# An antibody Fv against the transglycosylase RlpA

The surface covered by this antibody was a patch of short strands and loops, where lysine and arginine side chains lay around a glycine-rich stretch. It belonged to the endolytic peptidoglycan transglycosylase RlpA from Hyphomicrobiales.

Target sequence: MTQITHRAPAATLLLLALGLAACGSGPRQCGKASWYELTSRTASGEYANPEAMTAAHRSLPFGTKVEVQNLRNGRTAVVRINDRGPYGGGRVIDVTRAAADRLGFRRDGIAPVRIRALSGGELRGGSC

Starting Fv: VH: QITLKESGPTLVKPTQTLTLTCTFSGFSLSTFRVAVSWIRQPPGKALEWLASIWWDDDIDYNPSLKSRLTVTKDTSKNQVVLTMTNMDPVDTATYYCARISGKPFSYWGQGTLVTVSS VL: DIQMTQSPSSLSTSVGDRVTITCRASQDIEWALAWYQQKPGKAPKLLIYDASYLQSGVASRFSGSGSGTDFTFTISSLQPEDVATYFCQQDGDNPMTFGQGTKLEIK

A model of the two together, with the target as the first chain:
């Protein structure tokens, strides 16, 4: 709402505001997250690193940045998708040990989460 | 080679509790992302998922049946046990156990028919 | 619960014909759909997962496509051994749910 346009039509300002809202409100998935500390080769060809901020998702393109929110405690972390899975209903993402520590669920083993894509790819639908 | 096999009673009276055991080999339920699930199929009808028990000890139950179902595992014996209370003739079905790992149900047991009648 | 609706409920066609079966989810499941073959008295056999990926050891005449809510299963050239009931199944959300099936017969 800055002084971006002195003569801008209201529609232009409205479109800009709607554009910002749309950028911040893309589809979300909700479900369970788990974590892993494997060091084997991932589906992207990278070796898994338990200390990196990376994750597996069943469909998002490799390289996609994803915000994960632990719904029990409200903590968030950003992870990069470099692997595939999980499968079987109700599970939406598997994160590294470092990401689970940041999210505060490593000891619990699993957490209810909400995820959204930030860059690189888009979730098609929401399950929240 | 991965195999699963269901065992337990084939005839149960109404109100009784059904206990089925899935014994598997060729994989461990302690392996990351592995689950064993129970699925049933009434004669001539669609499959119905009952429950999944995961390597991380998490259990998912079908909400419509959750109050009647208990699933446990013994990872050292490669066994998963289903307990279903208050059996009724409508619960007559073939009961399967199946594995999830990297794919949906890619390995199934042969199934066991459980008949519920007086 | 996500309902899975298959069409047709039964199909009778000739060896060598192309077979198409459709499955519709009541909600967007992205690619979280599998196809199974079940012969009488047998457990289901996984053919296709994540809508389009062929399971190991499955003949290449089987294929799947679609995303979101509308999915298609195809047999490019029907063989005698393909007589069975075919089911779709979603694993995008719990409870995981199955279609009622399509019974495939040869004329």
């Amino acid at each position: 709402m800055t002084q971006i346009t002195h003569r801008a039509p209201a529609a232009t300002l409205l479109l800009l505001a709607l554009g910002l809202a749309a950028c911040g409100s893309g589809p979300r998935q909700c479900g369970k997250a788990s974590w892993y500390e494997l060091t084997s080769r991932t589906a992207s060809g990278e070796y898994a690193n338990p200390e990196a901020m990376t994750a597996a998702h069943r469909s998002l393109p490799f390289g996609t940045k994803v915000e994960v929110q632990n719904l029990r405690n409200g903590r968030t972390a950003v992870v990069r998708i470099n692997d595939r899975g999980p499968y079987g209903g109700g599970r939406v993402i598997d994160v590294t040990r470092a990401a689970a520590d940041r999210l505060g669920f490593r000891r619990d083993g699993i957490a209810p989460v909400r995820i959204r894509a930030l860059s690189g790819g888009e979730l098609r639908g929401g399950s929240c | 080679q991965i195999t699963l096999k269901e065992s337990g009673p084939t005839l149960v009276k109404p109100t009784q509790t059904l206990t089925l055991t899935c014994t598997f080999s060729g994989f461990s339920l302690s392996t990351f992302r592995v689950a064993v699930s129970w699925i049933r199929q009434p004669p001539g009808k669609a499959l119905e998922w009952l429950a999944s028990i995961w390597w991380d000890d998490d259990i998912d139950y079908n909400p419509s049946l959750k109050s009647r179902l208990t699933v446990t595992k013994d990872t050292s014996k490669n066994q998963v046990v289903l307990t279903m209370t208050n059996m009724d003739p409508v619960d007559t079905a073939t009961y399967y156990c199946a594995r999830i790992s990297g794919k949906p149900f890619s390995y199934w047991g042969q199934g066991t028919l459980v008949t519920v009648s007086s | 619960d996500i309902q899975m609706t298959q069409s047709p409920s039964s199909l009778s066609t000739s060896v060598g014909d192309r077979v198409t079966i459709t499955c519709r989810a009541s909600q967007d499941i992205e690619w979280a759909l599998a196809w199974y073959q079940q012969k009488p008295g047998k457990a289901p056999k996984l053919l296709i997962y994540d809508a389009s990926y062929l399971q190991s050891g499955v003949a290449s005449r089987f294929s799947g496509s679609g995303s979101g809510t509308d999915f298609t299963f195809t047999i490019s050239s029907l063989q005698p051994e393909d007589v069975a009931t075919y089911f779709c199944q979603q694993d995008g959300d719990n409870p995981m749910t199955f279609g009622q099936g399509t019974k495939l017969e040869i004329k």

Nothing was measured at the bench; every structure and outcome here was computed. Residues marked heavy or light are the antibody's, and all others are the target's. Numbering runs sequentially along each chain, without an antibody scheme. Each trial tested a swap against the baseline, meaning the best design up to that point.

## Heavy CDR2 and the Arg91 patch

The first trial was heavy W54Y, at a tryptophan that rested against the target's Gly88 and Arg91. The swap left the predicted hold on the target tighter, and it entered the baseline. The tyrosine stayed against Arg91, while Tyr87 gained packing from heavy Ile100 and heavy Pro104 and a hydrogen bond from light Asp50. The smaller ring probably let neighbouring loops settle closer.

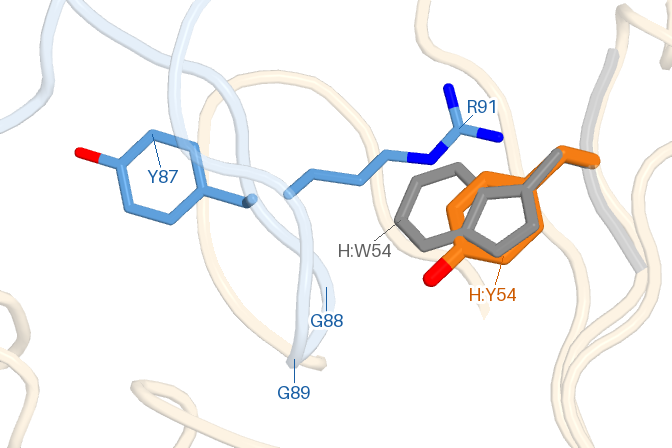
Heavy W54Y, with the old side chain in gray, the new one in orange, and target Tyr87, Gly88, Gly89 and Arg91 in blue. Only one of the repeated predictions is pictured each time, with dashes for its possible hydrogen bonds; the discussion ignores those that don't recur across predictions.

Heavy D58R replaced an aspartate that formed salt bridges with Lys32 and Arg91 and touched Ile110. When it was applied, predicted binding went down sharply, and the antibody could no longer be placed reliably. An arginine facing these basic residues presumably turned attraction into repulsion, and the aspartate stayed.

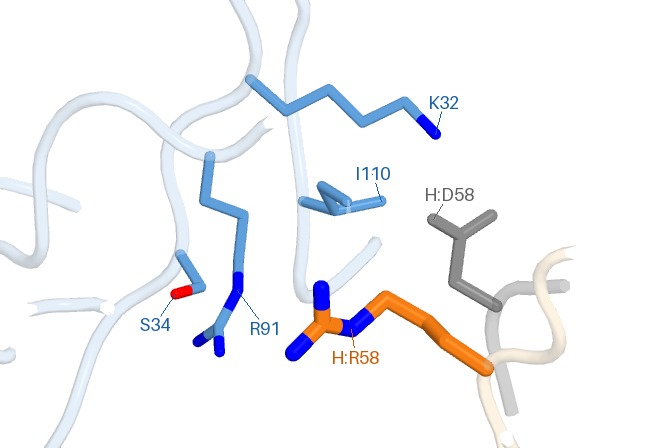
Heavy D58R beside target Lys32, Ser34, Arg91 and Ile110.

## Light CDR3 and CDR1

Light M96N changed a CDR3 methionine lying across Gly88 and Gly89. With the binder carrying it, computed affinity fell steeply, and the swap was dropped. No dependable bound structure emerged, but a short, polar asparagine would likely cover the glycine backbone less well than a long, nonpolar chain.

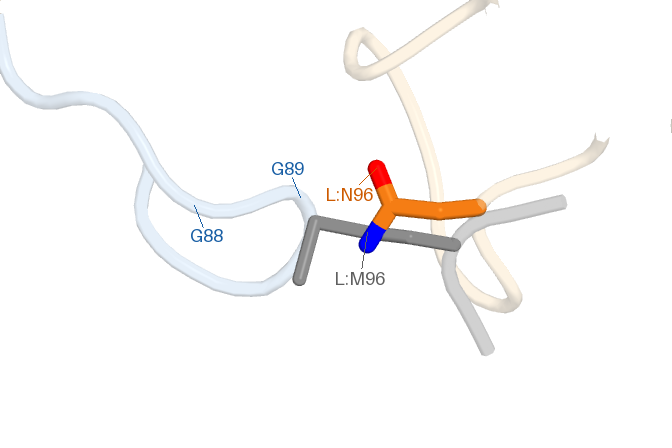
Light M96N with target Gly88 and Gly89.

In CDR1, light E30L replaced a glutamate that hydrogen-bonded to Gln29 and the backbone of Arg124, and also leaned on that arginine. The variant's modelled grip was far looser than before, so the baseline stood. Its binding position was uncertain, though leucine plainly offers neither charge nor side-chain hydrogen bonds, which this polar corner may need.

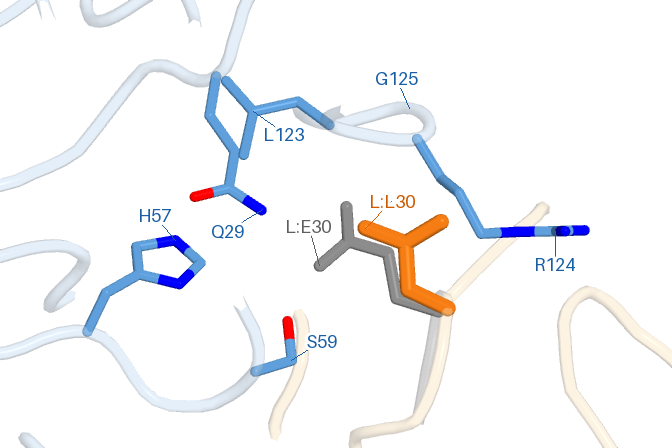
Light E30L, overlaid on the earlier design's pose, near target Gln29, Ser59 and Arg124.

Next door, light W31I exchanged a tryptophan that touched Ser59 and Arg124. In silico, the swap raised affinity, and it was carried forward with heavy W54Y. Isoleucine kept only the Ser59 contact, and light Glu30 lost its hydrogen bonds to Gln29 and the Arg124 backbone. Those losses do not explain a gain; perhaps a compact hydrophobic group simply fitted more easily than the indole.

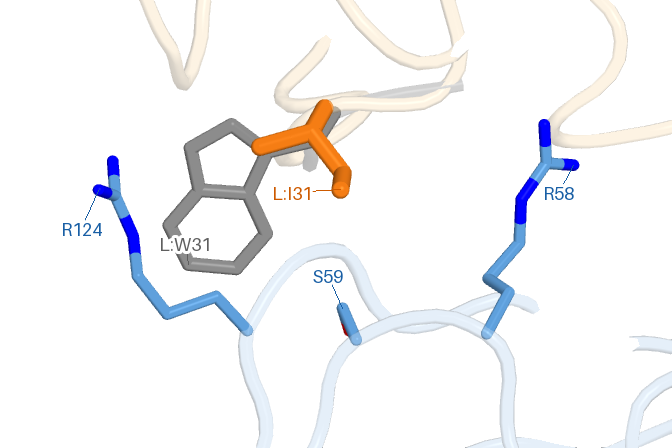
Light W31I with target Arg58, Ser59 and Arg124.

## Around Tyr87 and its neighbours

Heavy G102K put a lysine at a CDR3 glycine that only grazed Tyr87. It left the predicted hold about as it was and was not kept. The lysine made equally little contact, suggesting room for a side chain but no partner for this one.

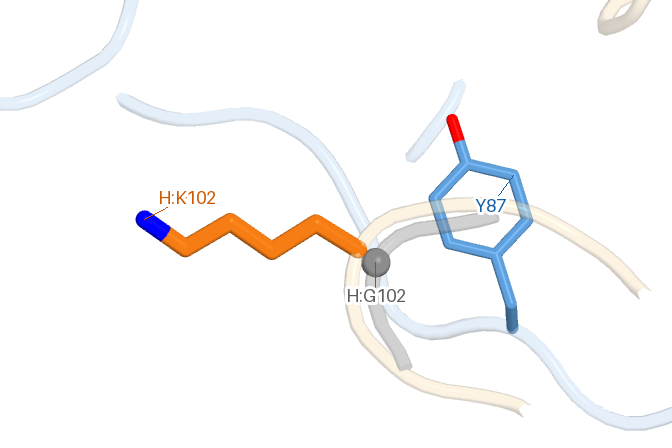
Heavy G102K near target Tyr87.

Light D91Q altered an aspartate that made a salt bridge with Arg58, while its backbone hydrogen-bonded to Arg58 and the Gly89 backbone. Once it was applied, modelled binding dropped a long way, with no trustworthy placement of the antibody, and the aspartate was retained. Glutamine is longer and neutral, so losing the charge pair with Arg58 was a likely cause.

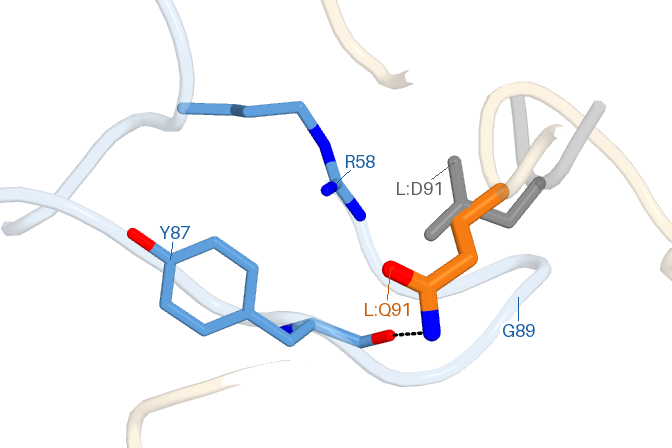
Light D91Q with target Arg58, Tyr87 and Gly89.

Heavy Y54F removed the hydroxyl from a tyrosine that, in this baseline, hydrogen-bonded to the Gly88 backbone and lay against Arg91. With phenylalanine in place, expected affinity held roughly steady, and tyrosine remained in the baseline. The new ring contacted both Gly88 and Arg91. The earlier gain over tryptophan therefore seemed to owe more to ring size than to the hydroxyl.

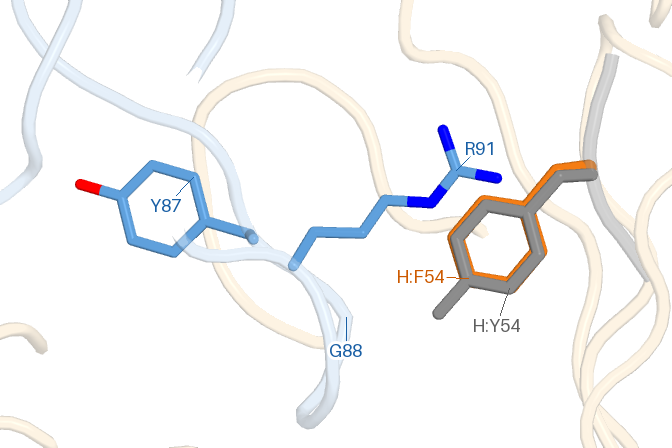
Heavy Y54F with target Tyr87, Gly88 and Arg91.

Heavy P104V replaced the CDR3 proline that sat against Tyr87. This variant's predicted grip was much looser than the baseline's, and it was set aside. The complex was too uncertain to read contacts from. Proline restricts the backbone and sits well on aromatic rings, so valine may have cost both loop shape and fit.

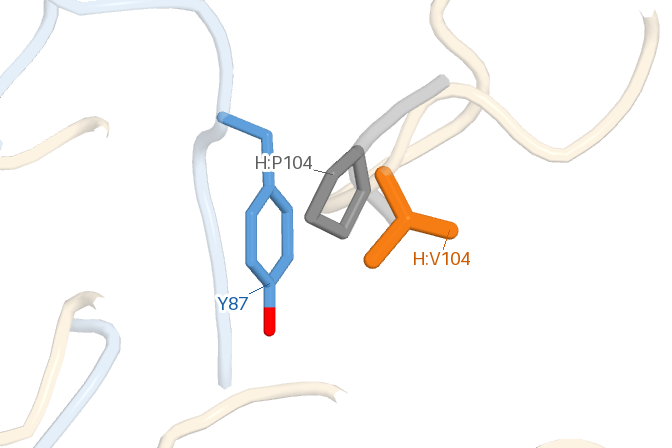
Heavy P104V, overlaid on the earlier design's pose, beside target Tyr87.

Heavy R33K changed a CDR1 arginine that formed a salt bridge with Asp94 and a hydrogen bond to the Arg84 backbone. In silico, it lowered affinity, so arginine stayed. Lysine kept the backbone bond but lost Asp94. Elsewhere, heavy Trp55 came away from Arg91 and light Ala32 moved against Arg58. Positive charge alone was apparently insufficient, perhaps because only the broad guanidinium group could span both partners.

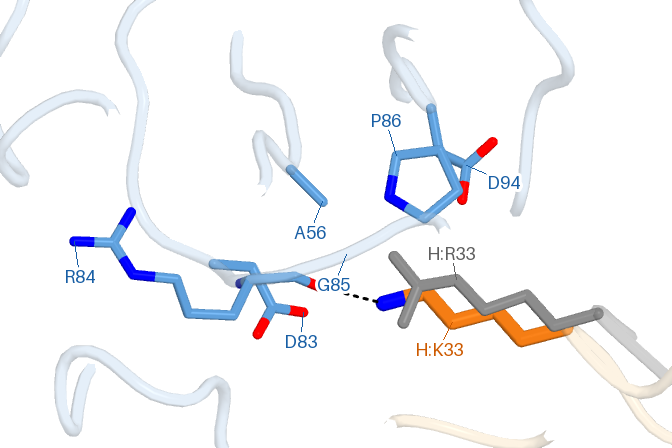
Heavy R33K among target residues including Arg84, Gly85, Pro86 and Asp94.

## The light chain at Arg58, Ser59 and Arg124

Light I31Q put a polar side chain where isoleucine rested on Ser59. The swap left the computed hold looser and was not adopted. Glutamine hardly reached Ser59, and although light Glu30 regained its bond to the Arg124 backbone, light Asp28 lost a salt bridge with that arginine. Taken with the tryptophan result, this suggested a preference for a medium-sized nonpolar residue.

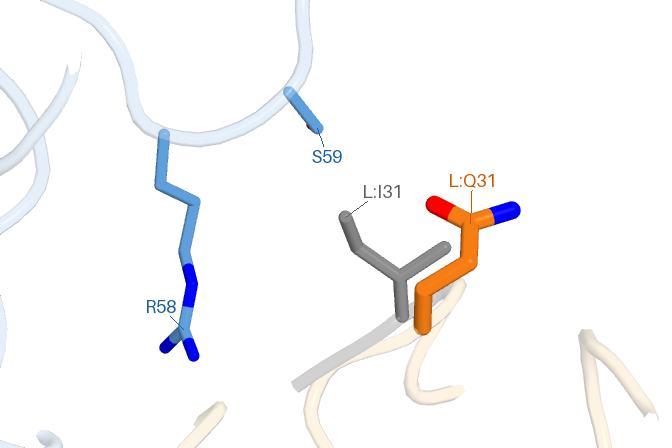
Light I31Q with target Arg58 and Ser59.

Light E30Q neutralised the glutamate, which by then hydrogen-bonded to Ser59 and lay along Arg124. When it was applied, predicted binding went down, and the baseline was unchanged. Glutamine preserved both contacts, and light Asp28 added packing against Arg124, so the contacts did not account for the loss. Longer-range attraction between an acid and Arg124 could, and would also fit the leucine result.

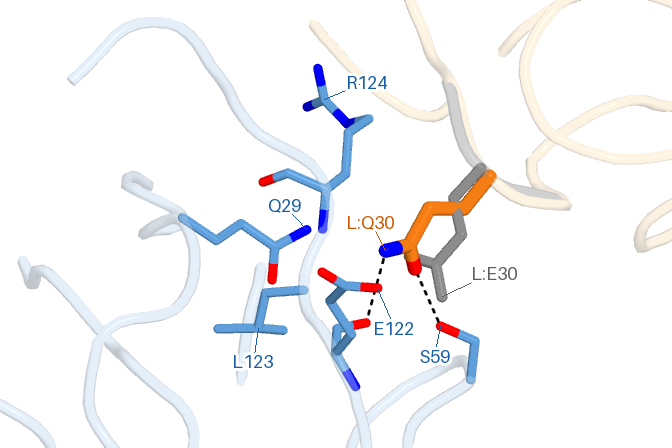
Light E30Q near target Gln29, Ser59, Glu122 and Arg124.

Light E30D shortened the same glutamate, beside Ser59 and Arg124, while keeping its charge. With the binder carrying it, expected affinity rose, and the variant became the baseline. Aspartate made the same hydrogen bond to Ser59 and still touched Arg124. No new contact explained the gain, though a shorter acid may hold its charge in place with less flexibility.

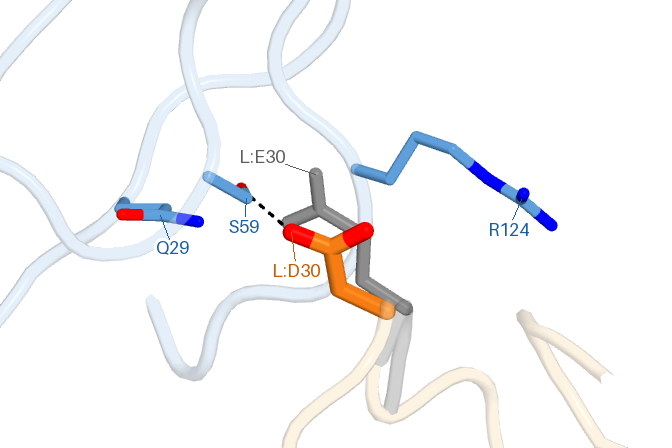
Light E30D with target Gln29, Ser59 and Arg124.

Light D91G removed the side chain from the aspartate that held Arg58 by a salt bridge and a backbone hydrogen bond. The variant's modelled grip was far looser than before, and it was discarded. Glycine kept the backbone bond but could not form the salt bridge. Heavy Pro104 also left Tyr87, and light Asp93 lost its backbone bond to Gly89. New contacts from heavy Tyr54 to Gly88, light Ala32 to Arg58 and light Asn94 to Gly89 did not compensate. Since glutamine had also fared badly, the carboxylate was probably what mattered.

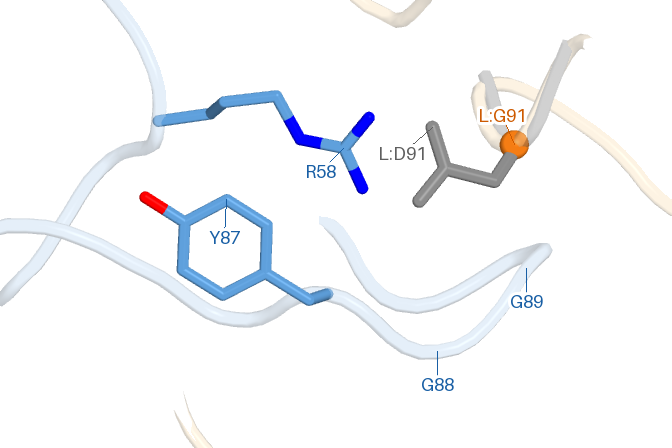
Light D91G with target Arg58, Tyr87, Gly88 and Gly89.

Light A32N enlarged an alanine that just brushed Arg58. In silico, it did not appreciably alter affinity, and alanine was kept. Asparagine lay against Arg58 and hydrogen-bonded to it, but that bond may only have repaid the cost of stripping water from the amide.

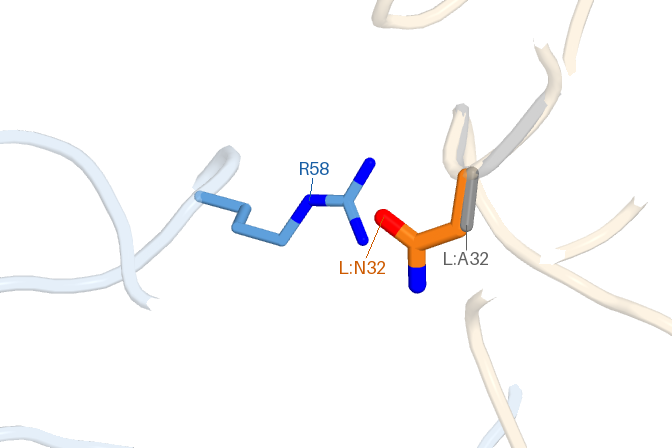
Light A32N beside target Arg58.

## The whole interface

The best design combined heavy W54Y, light W31I and light E30D. It was predicted to bind far better than the starting Fv, with a confidently modelled interface.

Final Fv: VH: QITLKESGPTLVKPTQTLTLTCTFSGFSLSTFRVAVSWIRQPPGKALEWLASIYWDDDIDYNPSLKSRLTVTKDTSKNQVVLTMTNMDPVDTATYYCARISGKPFSYWGQGTLVTVSS VL: DIQMTQSPSSLSTSVGDRVTITCRASQDIDIALAWYQQKPGKAPKLLIYDASYLQSGVASRFSGSGSGTDFTFTISSLQPEDVATYFCQQDGDNPMTFGQGTKLEIK

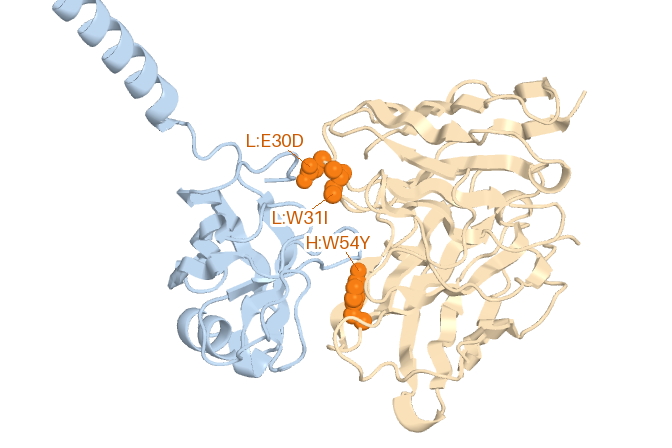
The final complex, with the target in pale blue, the antibody in pale orange, and side chains that differ from the start as orange spheres.

The predictions favoured acids facing the target's basic residues: heavy Asp58 at Lys32 and Arg91, light Asp91 at Arg58, and an acid at light position 30, preferably aspartate, near Ser59 and Arg124. Opposite the target's Asp94, they preferred arginine to lysine at heavy position 33. Heavy Asp56, heavy Asp60, light Asp28 and light Asp50 made further salt bridges, and heavy Phe32 and heavy Trp55 added aromatic packing, although none of these was varied.

Between the charges, the predictions favoured closely fitting, mostly nonpolar side chains. These were tyrosine or phenylalanine at heavy position 54, proline at heavy position 104 against Tyr87, isoleucine at light position 31 against Ser59, and methionine at light position 96 over the glycine-rich loop.

They disfavoured neutralising or reversing the tested acids, tryptophan at heavy position 54 or light position 31, polar amides in place of light Ile31 or light Met96, and valine in place of heavy Pro104. The larger side chains tried at heavy position 102 and light position 32 brought no predicted benefit, even where a new hydrogen bond formed.